# Minibinder replacements against a DUF3861 family protein

The target is a DUF3861 family protein from Desulfovibrionaceae, or possibly one domain of it: MTKHSYTVTVDEAGEAGRRLVFPMHSHDDIMLLAEKAGADDPNNLRLLLGVKLLGGILLEDRDDPLYTNFRHHFAAFMQAIKARRKQDQPQTAP

The starting design is a 91-residue minibinder: MARYLSRRQREAAEFAVLLANDPIYRAVVRNSDEAVEMLEMIDFDDDELAYMYEYILENYRDALRRAIRRSPRLRRFFRRLRRAARRVAAQ

This is the structural model for those sequences.
């Protein structure tokens, strides 16, 4: 499995033009996942990136109390995302 | 991978497994029981479990062999994956 290294950049629109840059390492092909999620709706990209960024932090950390009770909520959220995707696949009669 | 599934079943299972790959990697490669617990909270169906079984063997085989010796929880979870793969292949 190929390890993927990404740079996340947030560019503020307009004249202020401030920029936030940080690295992201993943064992996922995030570009491919974005295609599968449907990039025509920006909320799909926001959701995917949010899940992957948070999932990396949540699982990297030791016993940080910020995350201790959230792990089961995150798992439930992933369950909801995959369930919604199944709903959105058309089910045709045999 | 998982050729016994229809294309639609495979695509749905693939999405579910890739979505969950952060805890899968940690459970198997980093030998994290917390990650196994997280995977146990997700209600995977047999197609998804079968796909995950093959995904782990294709991508993390050596790490899996080491990790299941150290983690009874991971070993139980992996047996569940194998059983699901056998059920789906037999249908």
């Amino acid at each position: 499995m190929t390890k993927h290294s990404y740079t996340v950049t947030v560019d503020e629109a307009g004249e202020a033009g401030r920029r936030l840059v940080f690295p992201m390492h993943s064992h996922d092909d995030i570009m491919l996942l974005a295609e599968k999620a449907g990039a025509d709706d920006p909320n799909n990209l926001r959701l995917l990136l949010g899940v992957k960024l948070l999932g990396g932090i949540l699982l990297e950390d030791r016993d940080d109390p910020l995350y201790t009770n959230f792990r089961h909520h995150f798992a439930a959220f992933m369950q909801a995302i995959k369930a919604r995707r199944k709903q959105d696949q058309p089910q045709t009669a045999p | 991978m998982a050729r016994y599934l229809s294309r639609r079943q495979r695509e749905a299972a693939e999405f579910a497994v890739l979505l969950a790959n952060d805890p899968i990697y940690r459970a198997v490669v980093r030998n994290s029981d917390e990650a196994v617990e997280m995977l146990e909270m997700i209600d995977f169906d047999d197609d998804e479990l079968a796909y995950m079984y093959e995904y782990i063997l294709e991508n993390y085989r050596d790490a899996l062999r080491r990790a299941i010796r150290r983690s009874p929880r991971l070993r139980r979870f992996f047996r569940r994956l194998r059983r699901a793969a056998r059920r789906v292949a037999a249908q």

The site is mostly helical. Binder helix 1 lies against target L33, K36, K52, L59 and I81, while helix 2, the following loop and helix 3 cover the stretch from target H72 to K86. Nonpolar target side chains such as M78 sit close to the basic K82, R85 and K86.

Every structure and effect here is a computed prediction, and none has been confirmed by experiment. Each round makes replacements in the binder and compares the result with the working design, the best one so far.

## Helix 4 and the far end of helix 1

The first round makes D62E in helix 4, where the aspartate has no lasting contact with the target. The replacement is predicted to strengthen binding and enters the working design. E62 makes no lasting contact either. Elsewhere, binder D43 settles against target Q79, while binder L18 loses target L33 and binder D22 loses its salt bridge to target K52. These shifts do not explain the gain.

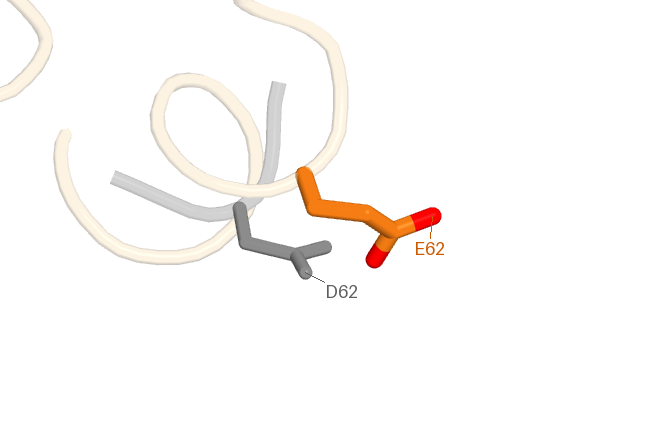
D62E, with the old side chain gray and the new one orange; target residues are blue in close-ups, but none is near enough to appear here. These views use one predicted model apiece and draw its polar contacts as dashes; only those that persist from model to model count as bonds in the text.

E14A and P23D come together in helix 1. E14 forms a salt bridge with target K36, and P23 rests on target L59. The pair is predicted to weaken binding greatly and is dropped. A14 only grazes K36, and D23 hardly reaches target L59 and M78. Either the lost ion pair or a charge beside nonpolar side chains could be responsible.

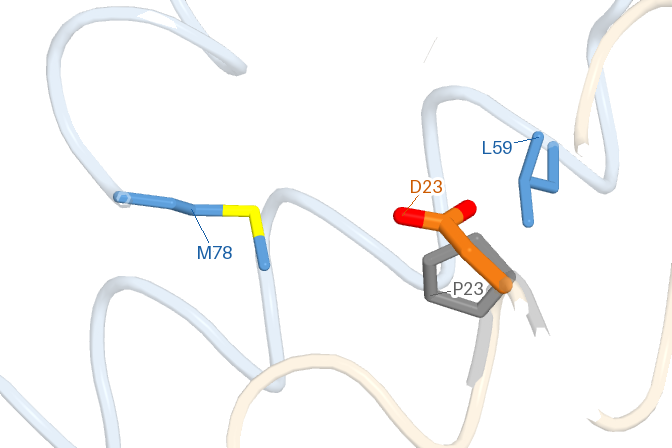
P23D with target L59 and M78.

S32D changes a loop serine that has no steady partner on the target. This variant is predicted to bind more weakly, so the serine stays. D32 gains a salt bridge to target R62, but binder R26 now lies near that same arginine. Repulsion between the two may outweigh the new attraction.

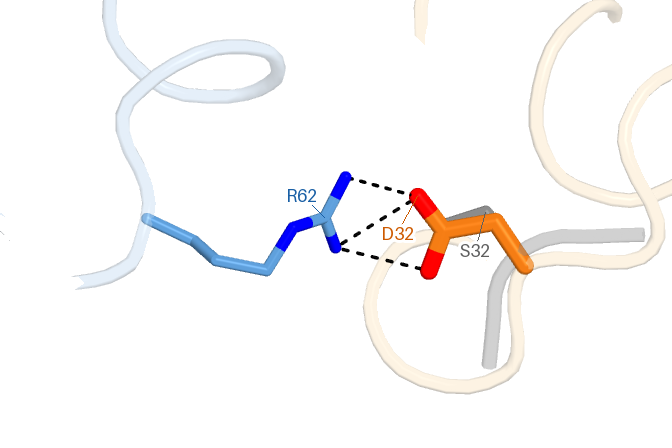
S32D with target R62.

The next round pairs P23V with R26Y in helix 1. Both old residues lean on target L59, and R26 also pairs with target E60. Together the replacements are expected to help, and both are kept. V23 contacts target M78, Y26 lies across L59 and E60, and binder M38 shifts from target L59 to L58. Better nonpolar coverage may repay the lost salt bridge, though neither replacement can be credited alone.

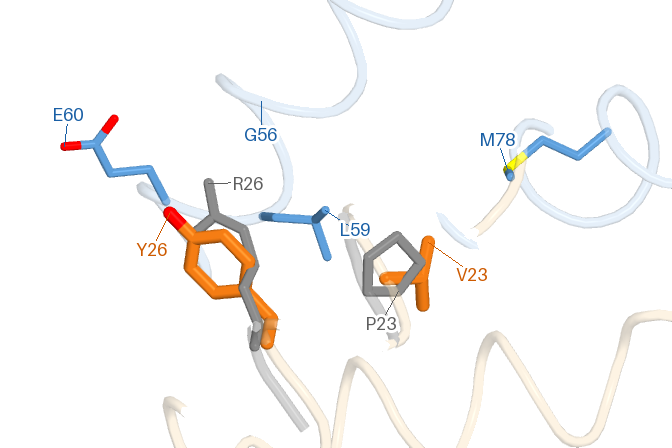
R26Y and P23V with target G56, L59, E60 and M78.

## Around target K52, K82 and R85

F15E in helix 1 is combined with E48D in helix 3. F15 sits among target L33, A37, I81 and R85, while E48 forms salt bridges with target K82 and K86. The pair is predicted to weaken binding severely and is discarded. No reliable bound arrangement emerges, so new contacts cannot be assigned. Charging a largely nonpolar contact and shortening the reach to the lysines are both plausible causes.

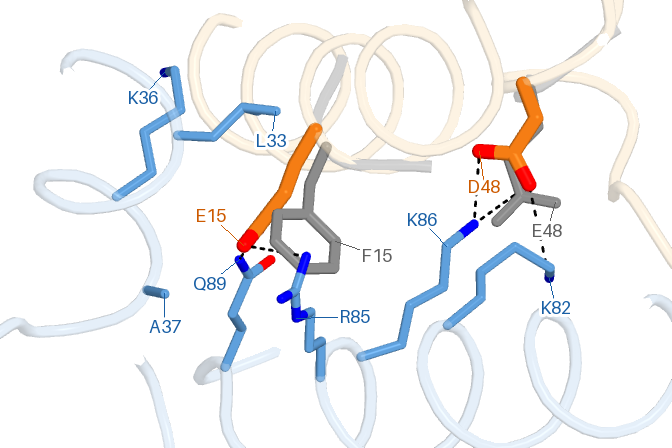
F15E and E48D with target L33, K36, A37, K82, R85, K86 and Q89.

D22P replaces a helix 1 aspartate that sits near the like charge of target D28. Predicted binding is much weaker, and D22 is retained. P22 just brushes target K52 and L59, and binder N21 loses its hydrogen bond to D28. Proline removes the repulsion, but it lacks a backbone NH and may distort this part of the helix.

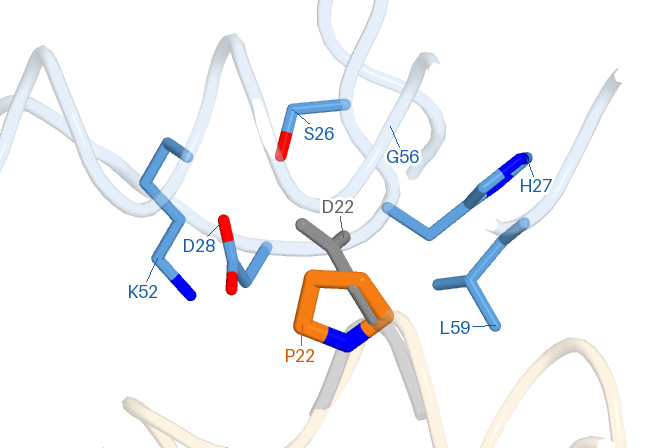
D22P with target S26, H27, D28, K52, G56 and L59.

E11D in helix 1 accompanies E34P in helix 2. E11 scarcely reaches target Q89, and E34 lies near the negative target D63. The variant is predicted to bind more tightly and becomes the working design. D11 forms salt bridges with target K36 and R85, P34 rests on target R71, and binder L18 picks up target L32. The gain could come from the new contacts, from relieved repulsion, or from both.

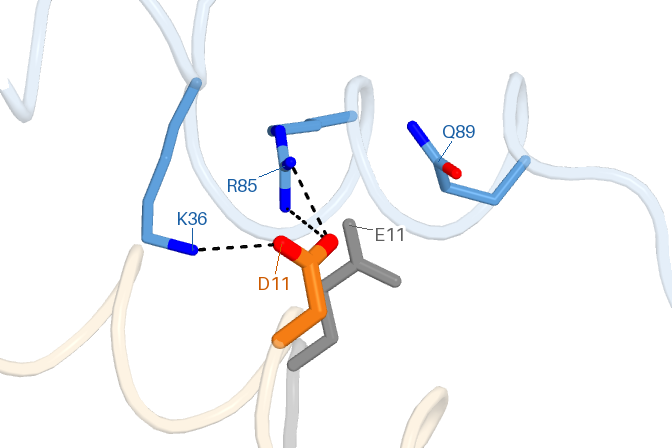
E11D with target K36, R85 and Q89.

E48L alone swaps the glutamate that pairs with target K82 and K86 for a nonpolar residue. It is expected to hurt badly and is not kept. The binder finds no dependable placement on the target. Leucine cannot form salt bridges, which suggests that these ion pairs help position the binder.

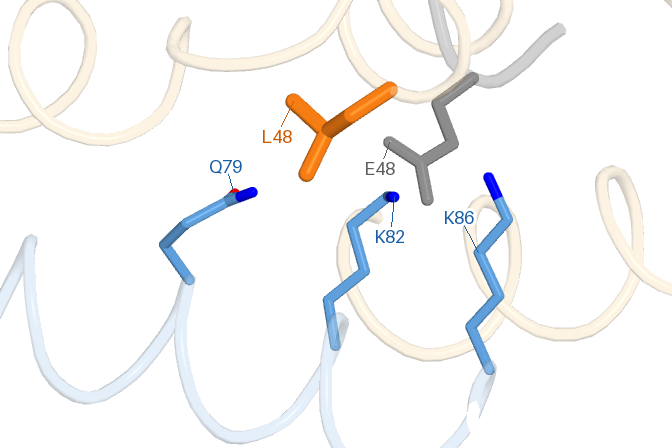
E48L with target Q79, K82 and K86.

## The loop after helix 2 and its partners in helix 1

Y26T is tried with I42Q. Y26 covers target L59 and E60 and hydrogen-bonds to the latter, while the loop residue I42 nestles against target A75, M78, Q79 and K82. The combination is predicted to bind far more weakly and is set aside. T26 keeps only L59, Q42 keeps only A75 and M78, and the backbone of binder D43 loses its hydrogen bond to K82. Reduced packing at either position could account for this.

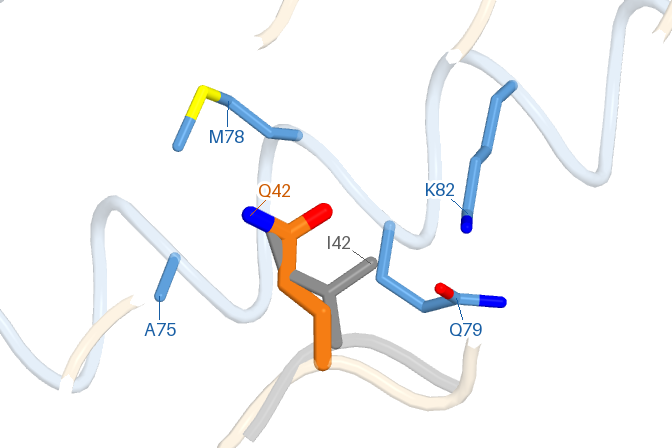
I42Q with target A75, M78, Q79 and K82.

N21A trims a helix 1 asparagine that touches target D28 and hydrogen-bonds to the backbone of target H27. Predicted binding is about unchanged, and the working design keeps N21. A21 still touches D28, and binder D22 gains contacts with target S26 and H27, perhaps compensating for the lost bond.

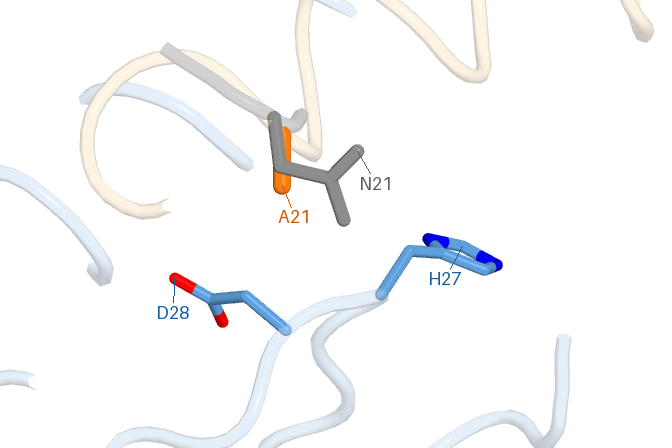
N21A with target H27 and D28.

D22P returns alongside I42D. Here D22 hydrogen-bonds to the backbone of target H27 and lies near D28, and I42 spans target A75, M78, Q79 and K82. The two are predicted to weaken binding sharply, and neither is adopted. P22 makes only glancing contacts, and D42 gains a salt bridge to K82 while losing A75 and M78. Since D22P alone was already very unfavorable, the effect of I42D is unclear.

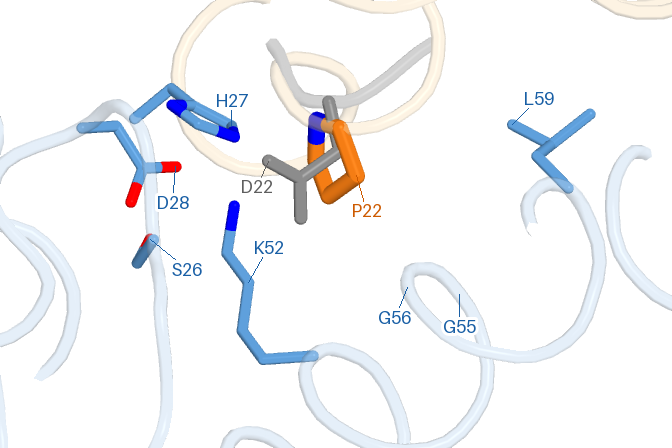
D22P with target S26, H27, D28, K52, G55, G56 and L59.

Another round joins F44S with E48L. The loop residue F44 leans on target K82, and E48 pairs with target K82 and K86. This variant is predicted to bind more weakly and is dropped. S44 has no stable contact, while L48 lies on target M78 and K82 in a rearranged interface. Unlike E48L alone, the pair does yield a bound arrangement. The smaller serine may leave room for leucine, but the ion pairs are still missing.

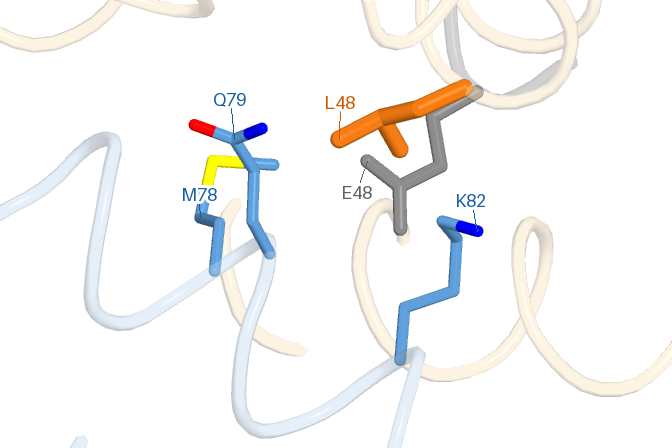
E48L with target M78, Q79 and K82, the old binder overlaid on the new pose.

Y25N is paired with I42T. In helix 1, Y25 touches target M1 and H27, while I42 again covers target A75, M78, Q79 and K82. The replacements are expected to hurt considerably and are left out. N25 retains only H27, and T42 only Q79. All three polar replacements of I42 shrink its footprint, suggesting a need for nonpolar bulk, although each came with a second change.

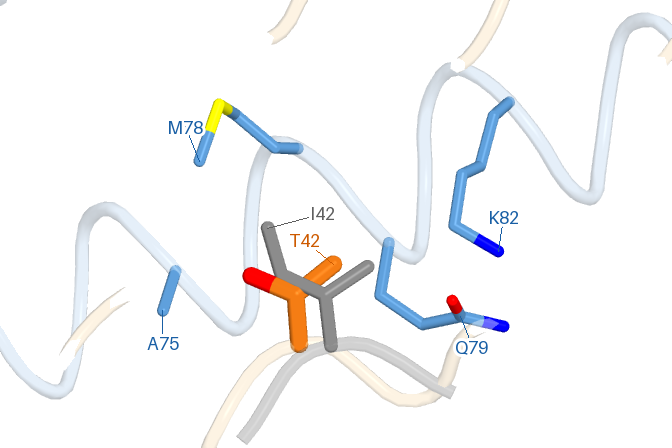
I42T with target A75, M78, Q79 and K82.

## The face of helix 1 and the target's N-terminus

D11N neutralizes the aspartate that pairs with target K36 and R85. It is predicted to leave binding much the same, and D11 stays. N11 has no persistent target contact, so those salt bridges appear to contribute little overall.

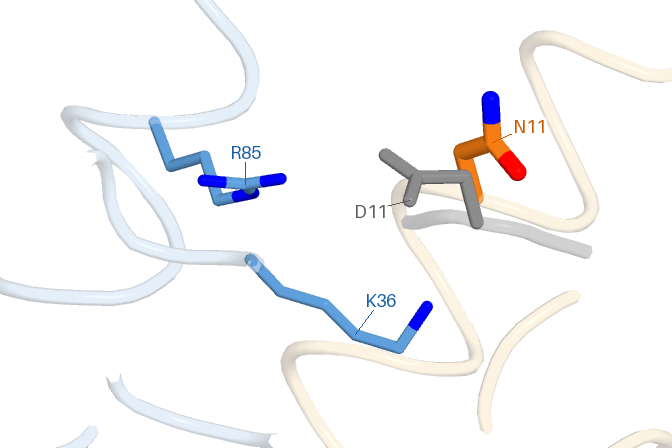
D11N with target K36 and R85.

L19I comes with F44D. L19, in helix 1, touches target M78 and I81 and hydrogen-bonds through its backbone to target K52, while F44 rests on target K82. The pair is predicted to weaken binding and is not carried forward. I19 keeps the backbone bond and I81 but trades M78 for K82, and D44 forms a salt bridge with K82. Binder A16 and I42 also lose packing, so the new ion pair may not repay a poorer fit.

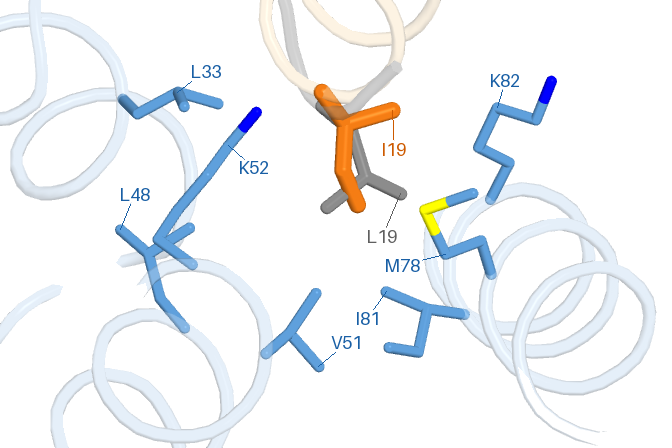
L19I with target L33, L48, V51, K52, M78, I81 and K82.

Y60A removes a loop tyrosine ring that lies on target M1. The variant is predicted to bind more tightly and becomes the working design. A60 makes only faint contact with M1, but neighboring binder N59 gains a backbone-to-backbone hydrogen bond with it. The smaller side chain probably lets the two main chains approach.

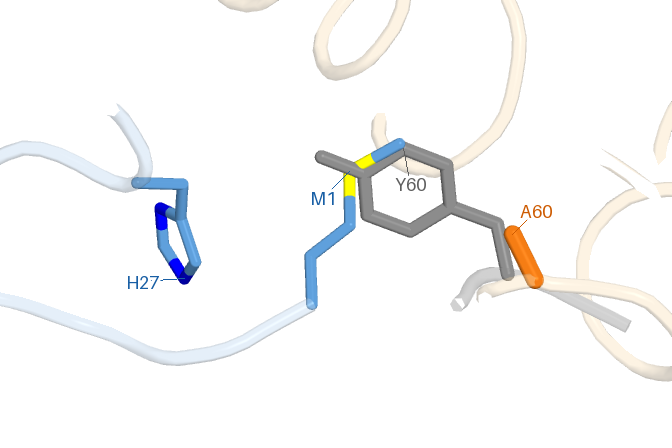
Y60A with target M1 and H27.

D11F introduces a ring where the aspartate now pairs with target R85 and hydrogen-bonds to target Q89. It is expected to hurt greatly, and D11 is retained. F11 lies against R85, while binder F15 loses target K82 and binder D22 loses its bonds to target D28 and K52. Because asparagine was tolerated here, nonpolar bulk disturbing helix 1 is a likelier cause than lost charge.

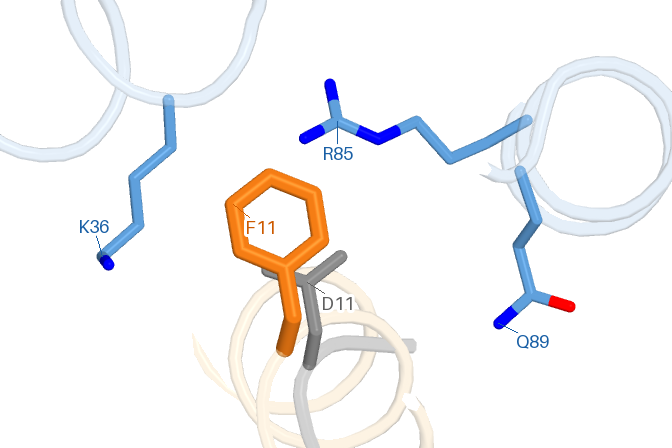
D11F with target K36, R85 and Q89.

L19D puts a charge in place of the leucine that contacts target M78 and I81 and, through its backbone, K52. Predicted binding hardly changes, so L19 remains. D19 keeps the backbone bond and forms salt bridges with target K52 and R85, while binder R8 and D11 lose polar contacts. The flanking basic residues seem to let ion pairs substitute for nonpolar packing.

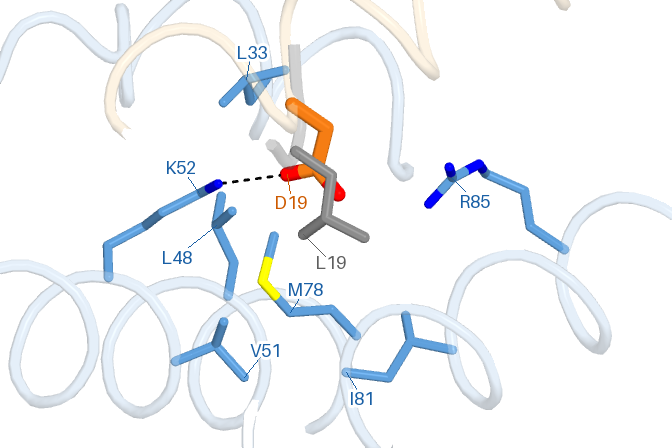
L19D with target L33, L48, V51, K52, M78, I81 and R85.

## The complete interface

The best design overall carries E11D, P23V, R26Y, E34P, Y60A and D62E. It is predicted to bind far more tightly than the starting design, with a confidently modelled interface.

Its sequence is: MARYLSRRQRDAAEFAVLLANDVIYYAVVRNSDPAVEMLEMIDFDDDELAYMYEYILENAREALRRAIRRSPRLRRFFRRLRRAARRVAAQ

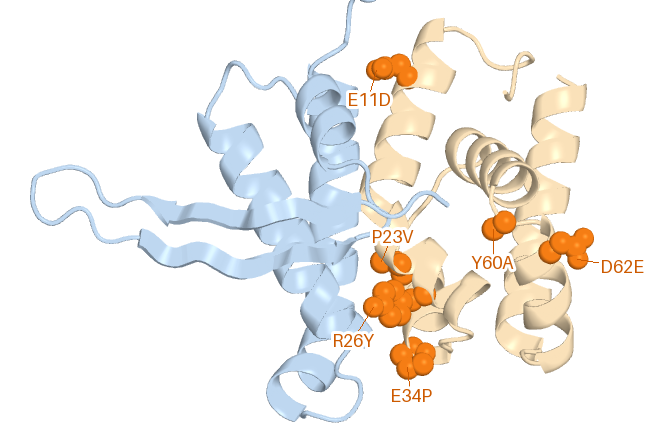
The final complex, with the target pale blue, the binder pale orange and the side chains that differ from the start shown as orange spheres.

## What this target wants

The predictions favor a binder that covers the target's nonpolar patches and meets its lysines with well-placed acids. The clearest single-position evidence supports glutamate at binder position 48, facing target K82 and K86, and keeping aspartate rather than proline at 22. Position 11 suits a small polar residue, and alanine is preferred to tyrosine at 60, beside target M1.

Paired replacements suggest keeping nonpolar or aromatic side chains at binder F15, V23, Y25, Y26, I42 and F44, along with E14 opposite target K36. Position 19 accepts leucine or aspartate, and 21 tolerates alanine.

The predictions argue against a bulky ring at 11, leucine at 48, aspartate at 32 and, less certainly, polar residues at 42. An added salt bridge is no guarantee of tighter predicted binding, especially when it costs packing or brings like charges together.